# Shaping an antibody against a DUF2695 protein

The target is a DUF2695 domain-containing protein from Intrasporangiaceae, possibly just one domain of it. Its binding site combines short helices and strands with several loops, one of them rich in acidic residues and proline.

Target sequence: MSNVVHILTRRPLDERLGTSVRPGECLVCFLRRMVGAQACLGSFTWAEHYRLSRAPRAVALERRLRAEGATCDCEVPGRVWRLNGSLLVRDPASGALVEPDEPPRCSASRPTSTKPCDNWGLVRDLAL

Starting antibody Fv: VH: QVQLVQSGAEVKKPGSSVKVSCKASGGTLSYSLISWVRQAPGQGLEWMGGISPEVGFINYAQKFQGRVTITADESTSTAYMELSSLRSEDTAVYYCARARVWSWRSWRALDVWGQGTLVTVSS VL: AIRMTQSPSSVSASVGDRVTITCRASQGISNFLAWYQQKPGRAPKLLISTTSILQSGVPSRFSGGGSGRGFTLTISSLQLEDFATYYCQQSYGGEFTFGQGTKVEIK

Predicted starting complex, target first:
């Protein structure tokens, strides 16, 4: 266990690094947290980590993400899902809708699910 | 609006160390990647390393590996950079800068910069 | 580390000119590319992130484009306040490397 090496930092994975899936944390909130802080690996390493931790039977997860156009963890938040419009805020200087200064609290997902929490909408479902 | 306020200019002798602080004012370092970037006189920007305190990731540029230590204290919203074994070519302005690890619009881009700290290394 | 190469190293231009600065990465970096403006004695200012996302308060004459390894910053009509040094920066790899800079000078 102590020999598992974090690819980007070359240090063993442990709870002090904050790489564990948090209680109730959904796939997309987890991925956003992981990929925002580190180099892109060009892979689904963090999505697979999530799957093994929370939903081990969801073996088609990577295939489904690729079908939605993602080629790596880094592309999942933004290309596959984005924040629902109800969570955006107005920038007082420009009047534009923008992401809030702090992330919305994850509204939780079921223990064995790879579905995102209610914060996220599927990009391909955008309506005019 | 968060601001990054850095410690004051320093004059150091070769072989010594310097520790520069970077305090977030009007906000916190939560959900942030704090990078350290230096600029020698008349030169370009050089990324030294960064820390994501909430996730616990620390990365150093290869050039500075072994000489630089980056830390953060979330209770005081302050990041630190310490550079050891100083040489005259380490004379530069040292900046801290923040990226938000979750924001799409400025994702992993350094959207807030400190004022800079001049470190002069001379005998 | 991923090397970032800017061209040109400097450009001499007049108010109203269109200025294009290019930045090439030594490997693919997807769209993880930012542009900064720096005036003498000042900290850099983020202009564009994620290749083409203009930051709040940045004039619309600035635009960014490209993908993969090749990227551009364009100033459609140069103004007096745009004389500065411009840097690209990748955030794909573990080291957030900068280009060497492009100085935009008044002709």
């Amino acid at each position: 266990m102590s020999n598992v090496v974090h690819i980007l930092t070359r240090r063993p994975l442990d709870e002090r690094l904050g790489t564990s899936v948090r209680p109730g944390e959904c796939l997309v909130c987890f991925l956003r947290r992981m990929v925002g802080a580190q180099a892109c690996l060009g892979s689904f390493t963090w999505a697979e980590h999530y799957r093994l931790s929370r939903a081990p039977r969801a073996v088609a997860l990577e295939r489904r993400l690729r079908a939605e156009g993602a080629t790596c963890d880094c592309e999942v938040p933004g290309r596959v899902w984005r924040l629902n419009g109800s969570l955006l805020v107005r920038d007082p200087a420009s009047g534009a809708l923008v992401e809030p200064d702090e992330p919305p609290r994850c509204s939780a997902s079921r223990p064995t699910s790879t579905k995102p929490c209610d914060n996220w909408g599927l990009v391909r479902d955008l309506a005019l | 609006q968060v601001q990054l306020v850095q410690s004051g200019a320093e004059v150091k002798k070769p072989g010594s160390s310097v520790k520069v602080s970077c305090k977030a004012s009007g906000g916190t370092l939560s959900y942030s990647l704090i990078s350290w970037v230096r600029q020698a006189p008349g030169q370009g920007l050089e990324w030294m390393g960064g820390i994501s305190p909430e996730v616990g990731f620390i990365n150093y540029a290869q050039k500075f590996q072994g000489r630089v230590t980056i830390t953060a204290d979330e209770s005081t919203s302050t990041a630190y950079m310490e550079l050891s074994s100083l040489r005259s070519e380490d004379t530069a302005v040292y900046y801290c800068a923040r990226a938000r690890v979750w924001s799409w619009r400025s994702w992993r881009a350094l959207d807030v910069w400190g004022q800079g700290t001049l470190v002069t290394v001379s005998s | 580390a991923i090397r970032m190469t800017q061209s040109p190293s400097s450009v001499s231009a007049s108010v109203g000119d269109r200025v294009t600065i290019t930045c090439r990465a030594s490997q693919g970096i997807s769209n993880f590319l930012a542009w900064y403006q720096q005036k003498p004695g000042r900290a850099p200012k983020l202009l564009i992130s994620t290749t083409s996302i203009l930051q709040s308060g940045v004039p619309s004459r600035f635009s960014g484009g490209g993908s993969g390894r090749g990227f551009t910053l364009t100033i459609s009509s140069l103004q007096l306040e745009d004389f500065a040094t411009y840097y690209c920066q990748q955030s794909y790899g573990g080291e957030f490397t900068f280009g060497q800079g492009t100085k935009v000078e008044i002709k």

Antibody residues carry HC (heavy chain) or LC (light chain), and unprefixed residues belong to the target. Numbering runs sequentially along each chain. All structures and effects come from computational prediction, not measurement. Each variant is built on and compared with the baseline, the best design so far.

## The light-chain rim and the HC CDR3 tip

LC S30A + LC G93E replaces residues that only graze E75 and A39, respectively. What this produces is much weaker predicted binding. The model cannot place the antibody confidently, and such faint original contacts do not explain why.

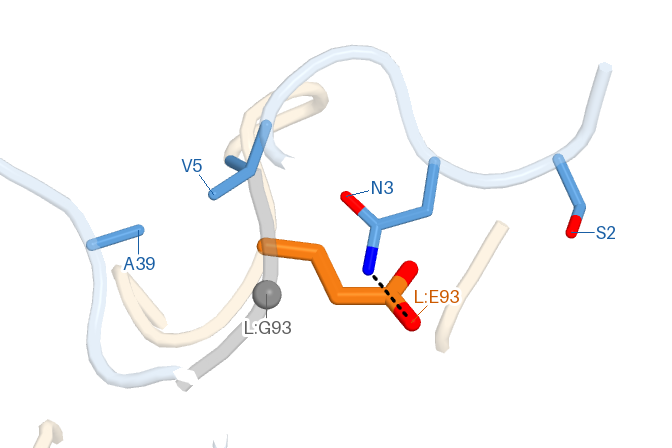
LC G93E near target N3, V5 and A39, with the old side chain gray, the new one orange and target residues blue. In every panel, a dashed line is a polar contact in that particular model; the description keeps to bonds found in a majority of the models.

In HC W104Y + LC S56T, the CDR3 tryptophan rests on G78 and makes a backbone hydrogen bond to E99, while the serine hydrogen-bonds to D91. The pair is probably a better binder, by prediction, and becomes the baseline. HC Y104 keeps the old contacts and both packs against and hydrogen-bonds to R82, while LC T56 lies against D91. Tyrosine's ring and hydroxyl plausibly suit an arginine neighbor, though either replacement could contribute.

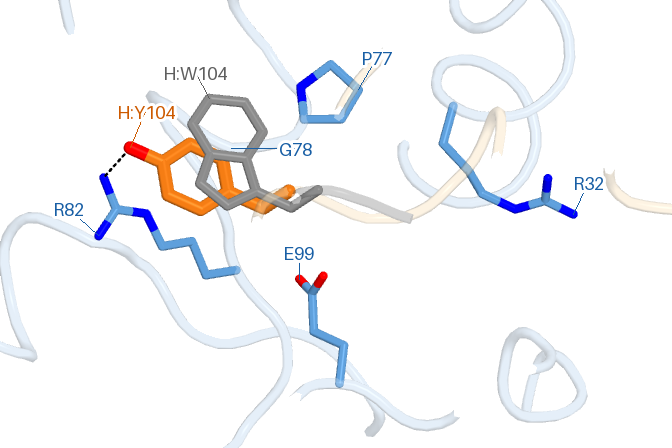
HC W104Y beside target G78, R82 and E99.

HC S103G + LC S30M removes serines that now hydrogen-bond to E99 and E75, respectively. This variant should bind far less tightly than the baseline, the model suggests. The glycine hardly reaches E99, and the methionine packs on C72 and E75. Both carboxylates lose a hydroxyl partner, a likely cost.

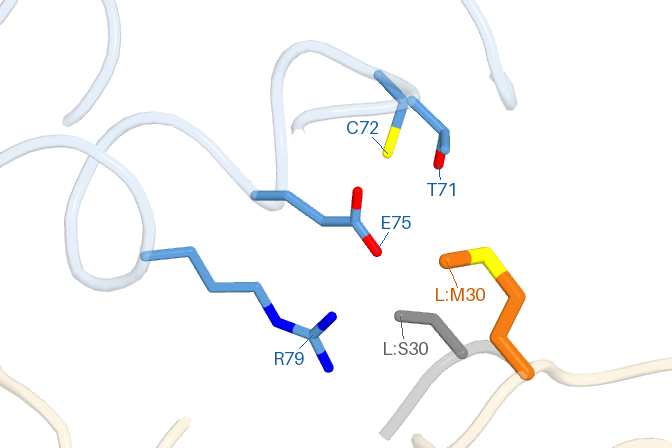
LC S30M near target C72, E75 and R79.

HC W102N + LC S30G replaces a tryptophan nestled among R32, L83, E99, P100, E102 and P103, along with the serine bonded to E75. Note that this is expected to weaken the complex greatly. No reliable pose emerges, perhaps because asparagine cannot fill the space of an indole ring.

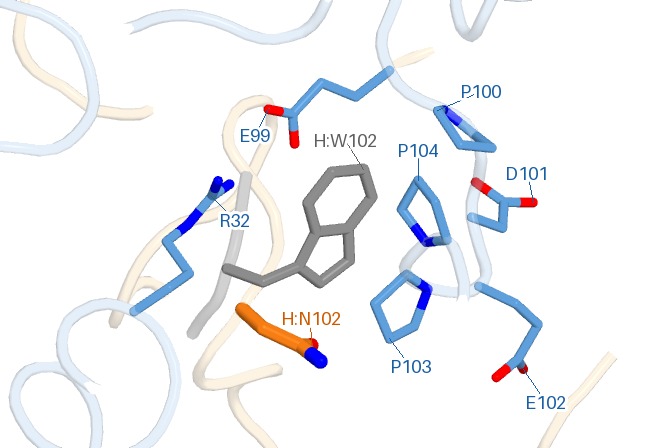
HC W102N among target R32, E99, P100, E102 and P103.

## Around the target loop from G36 to C40

HC S52F + HC W107Y changes a CDR2 serine that skims A37 and a CDR3 tryptophan lying on V35. The predicted takeaway is that binding improves, and both replacements are carried forward. HC F52 packs on R33 and A37, while HC Y107 meets P77 and hydrogen-bonds to the C74 backbone. The antibody also shifts, bringing HC V2 against D101 and HC R98 into a salt bridge with it. The gain may therefore be spread across the interface.

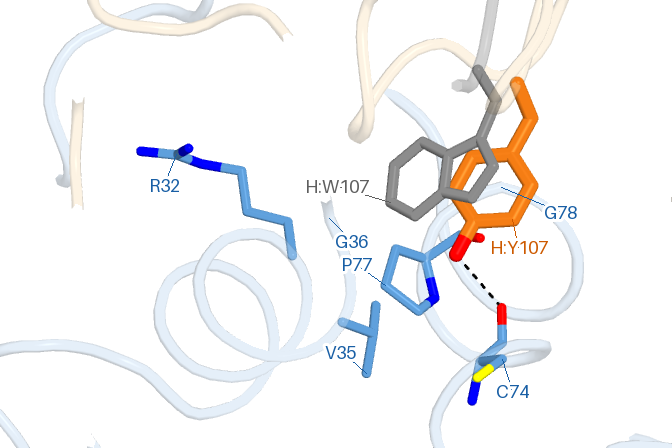
HC W107Y near target V35, C74 and P77.

HC V101I + HC S103T adds a carbon each to the valine against G36 and the serine bonded to E99. The result is much weaker modelled binding. There is no trustworthy pose to inspect, but this stretch of CDR3 may have little spare room.

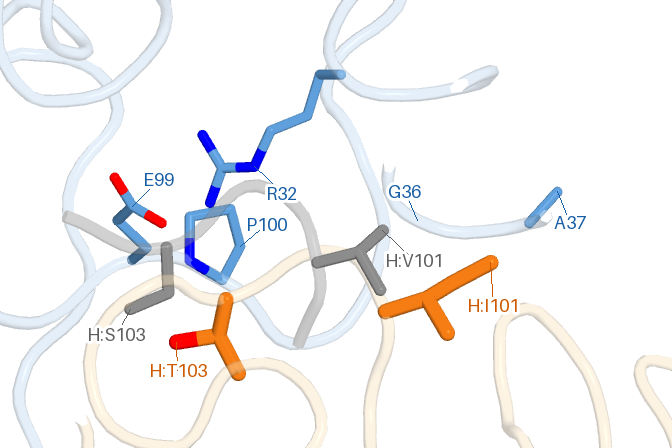
HC V101I and HC S103T near target G36, A37 and E99.

HC V101I + LC F32W again enlarges the valine on G36, this time with the phenylalanine that packs on C74 and E75. The model rates this a far worse binder and again finds no convincing placement. The shared isoleucine is a suspect, possibly crowding the backbone at G36, but it is never tested alone.

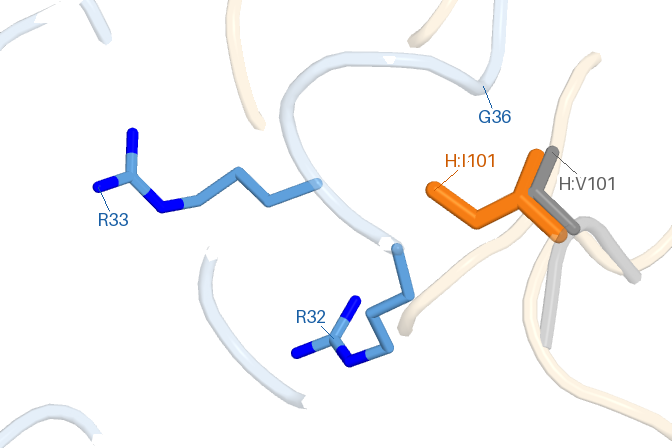
HC V101I, laid onto the earlier design's pose, near target R32, R33 and G36.

HC R98Q + LC Y92A replaces the arginine paired with D101 and a tyrosine that lies on C40, hydrogen-bonding to it backbone to backbone. The variant is predicted to bind far less tightly. The antibody moves, the glutamine finds no steady partner, and the alanine only brushes A39. Losing a charge pair and an aromatic contact together probably loosens both chains' hold.

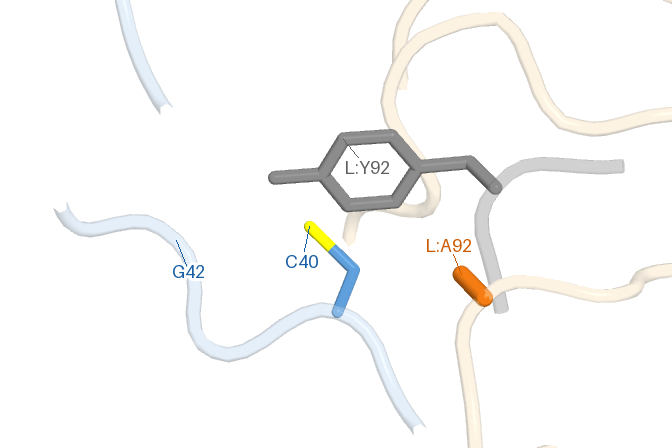
LC Y92A beside target C40 and G42.

## HC CDR2 and the target's acidic loop

In HC G56Y + HC R105S, the glycine has no steady target contact, and the arginine bonds to E99 through its backbone. These replacements are expected to strengthen the complex, and they join the baseline. HC Y56 packs on R16, and neighboring HC V55 now reaches L17. HC S105 keeps the backbone bond and also offers E99 its hydroxyl. New packing and a short polar side chain could both help.

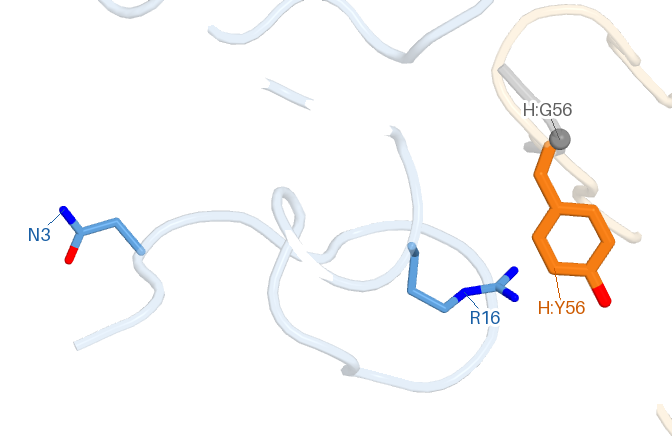
HC G56Y near target N3 and R16.

HC R98K + HC R108I changes the arginine paired with D101 and another that hydrogen-bonds to the backbone of V35, G36 and Q38. Here, computed binding deteriorates sharply, leaving no dependable pose. Lysine keeps the charge, but isoleucine's side chain cannot donate hydrogen bonds, which may be the greater loss.

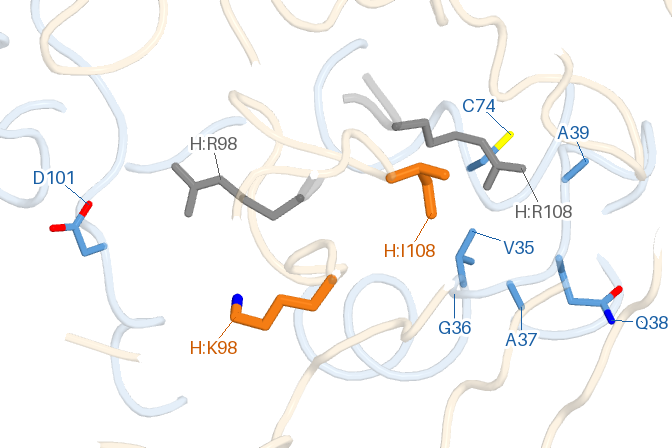
HC R108I and HC R98K with target V35, G36, Q38 and D101.

HC S103I + LC F96L alters the serine bonded to E99 and a phenylalanine just touching A37. What comes out is much weaker predicted binding. The isoleucine packs on E99 without hydrogen-bonding, and the leucine has no steady contact. The antibody shifts, losing the contacts of HC V2 with D101 and HC T28 with E102. A greasy side chain seems a poor partner for this carboxylate.

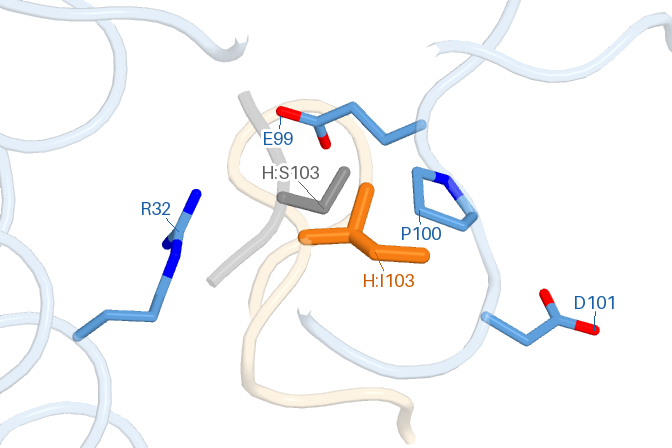
HC S103I beside target E99, P100 and D101.

## The target surface from C74 to R82

HC Y107L + LC F96V replaces the tyrosine that bonds to the C74 backbone and covers C74, P77 and G78, plus the phenylalanine near A37. This is probably a far worse binder, according to the model. In the shifted complex, the leucine only skims R32, V35 and G36, and the valine has no steady contact. Leucine likely lacks the reach and polar tip this surface needs.

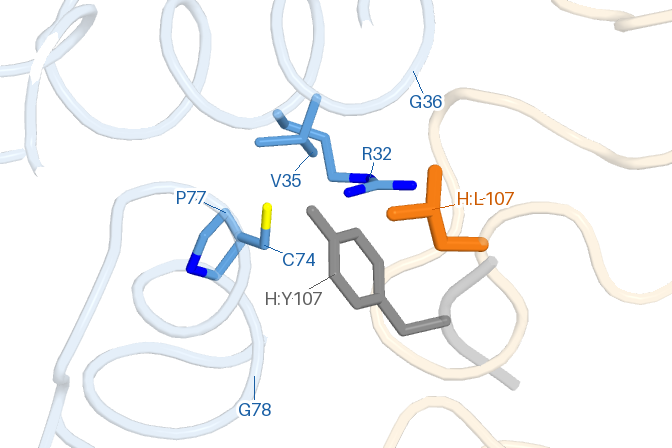
HC Y107L near target V35, G36, C74 and P77.

HC Y56L + HC Y104Q removes one ring from R16 and another that now packs on R82 and V123. The prediction is that this variant should bind much less tightly. The leucine scarcely meets R16. The glutamine keeps the backbone bond to E99 and hydrogen-bonds to R82 and the G78 backbone, but loses V123. New hydrogen bonds apparently do not make up for the lost aromatic packing.

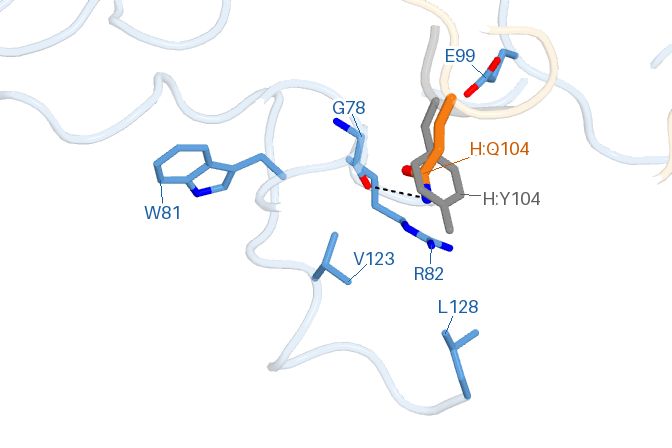
HC Y104Q among target G78, R82, E99 and V123.

HC S103Q + HC Y104W lengthens the serine bonded to E99 and returns tryptophan to the position against R82 and V123. This is expected to weaken the complex greatly. The glutamine hydrogen-bonds to the P100 backbone instead of E99, and the tryptophan packs on G78 and R82. The antibody again moves, with HC V2 and HC T28 losing their acidic partners, so the bulkier pair may seat CDR3 differently.

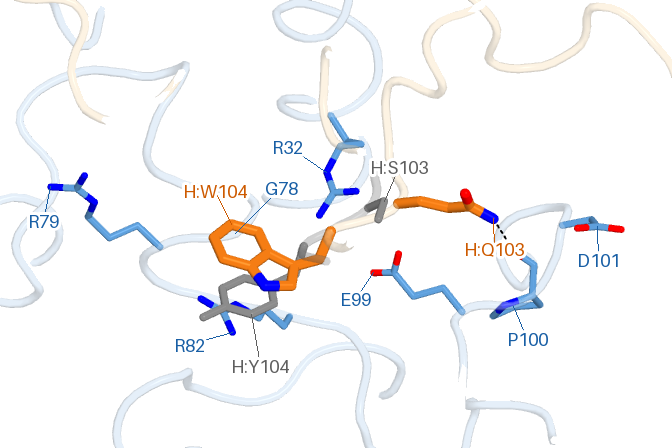
HC Y104W and HC S103Q near target G78, R82, E99 and P100.

HC Y107F + LC N31Y takes the hydroxyl from the tyrosine bonded to C74 and replaces an asparagine that hydrogen-bonds to R79. The takeaway is that predicted binding deteriorates, though less steeply than in the other setbacks. HC F107 leaves C74, P77 and G78 for V35, while LC Y31 simply packs on R79. This suggests the hydroxyl holds the HC Y107 ring in place, although the lost R79 bond may matter too.

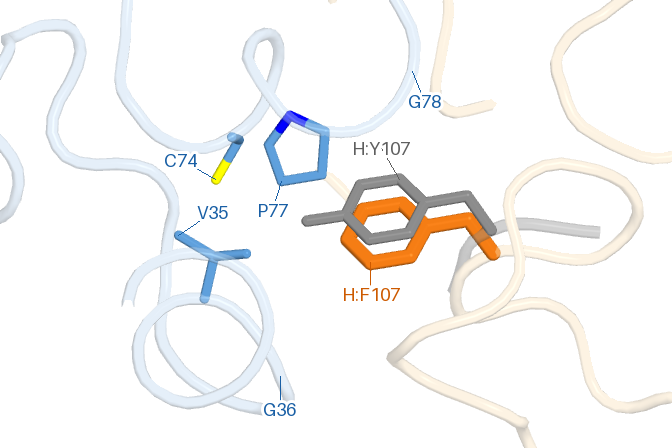
HC Y107F near target V35, C74, P77 and G78.

HC Y107H + HC R108N shortens both the tyrosine at C74 and the arginine bonded to the V35, G36 and Q38 backbone. The outcome is much weaker computed binding. The pose changes, the histidine only grazes V35 and C74, and the asparagine bonds to G36 alone. Polarity without length appears insufficient here.

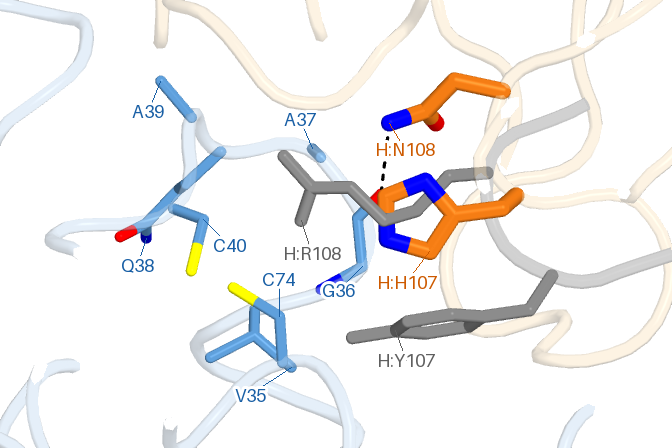
HC R108N and HC Y107H near target V35, G36, Q38 and C74.

HC L33D + HC Y104Q changes a CDR1 leucine lying on A37 and the tyrosine against R82 and V123. The model calls this a far worse binder. The aspartate hardly contacts G36 and A37, while the glutamine bonds to the W81 and L83 backbone and again misses V123. A charge beside nonpolar A37 probably adds to the cost of losing the ring.

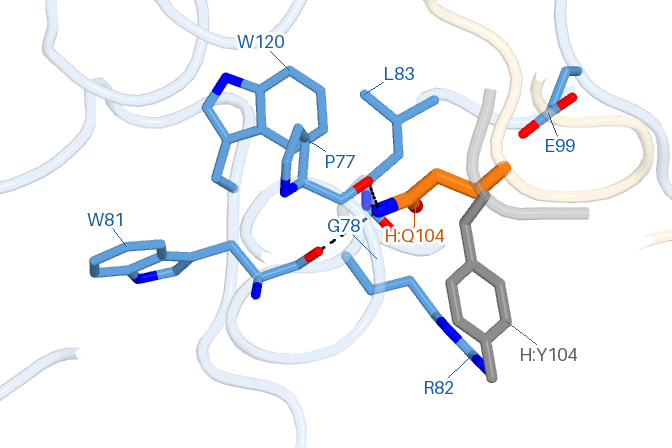
HC Y104Q near target W81, R82, L83 and E99.

## What this target wants

The best design overall carries HC S52F + HC G56Y + HC W104Y + HC R105S + HC W107Y + LC S56T. It is predicted to bind far better than the starting antibody, with a confidently modelled interface.

Final design: VH: QVQLVQSGAEVKKPGSSVKVSCKASGGTLSYSLISWVRQAPGQGLEWMGGIFPEVYFINYAQKFQGRVTITADESTSTAYMELSSLRSEDTAVYYCARARVWSYSSYRALDVWGQGTLVTVSS VL: AIRMTQSPSSVSASVGDRVTITCRASQGISNFLAWYQQKPGRAPKLLISTTSILQTGVPSRFSGGGSGRGFTLTISSLQLEDFATYYCQQSYGGEFTFGQGTKVEIK

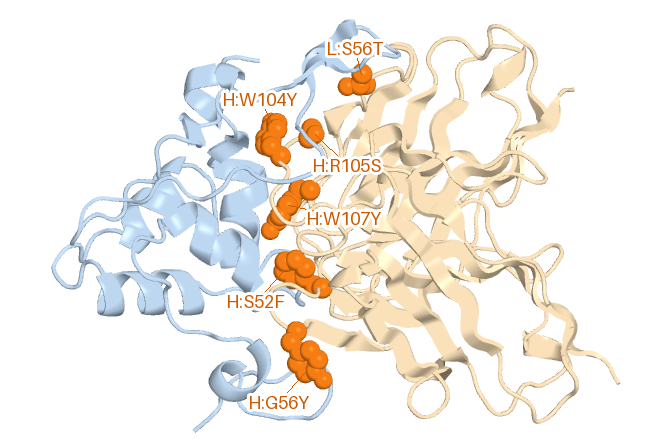
The whole final complex, with the target pale blue, the antibody pale orange and side chains that differ from the start as orange spheres.

Replacements always came in pairs, so single-position preferences are inferences. The predictions favor an interface carried by HC CDR3: tryptophan at HC 102 between R32 and the acidic loop, tyrosine at HC 104 against R82, and tyrosine at HC 107 reaching the C74 backbone. They favor small serines at HC 103 and HC 105 for E99, a compact valine at HC 101, and arginines at HC 98 for D101 and HC 108 for the backbone around G36.

Around that core, they favor aromatic rings at HC 52 and HC 56 against R33 and R16, and nonpolar HC L33 on A37. On the light chain, LC S30 and LC N31 supply hydrogen bonds, while LC F32 and LC Y92 cover C74 and C40.

The changes to avoid, by these predictions, are adding bulk at HC 101 or HC 103, trading well-packed rings for smaller side chains, and removing hydrogen-bond donors that face the target's carboxylates or backbone.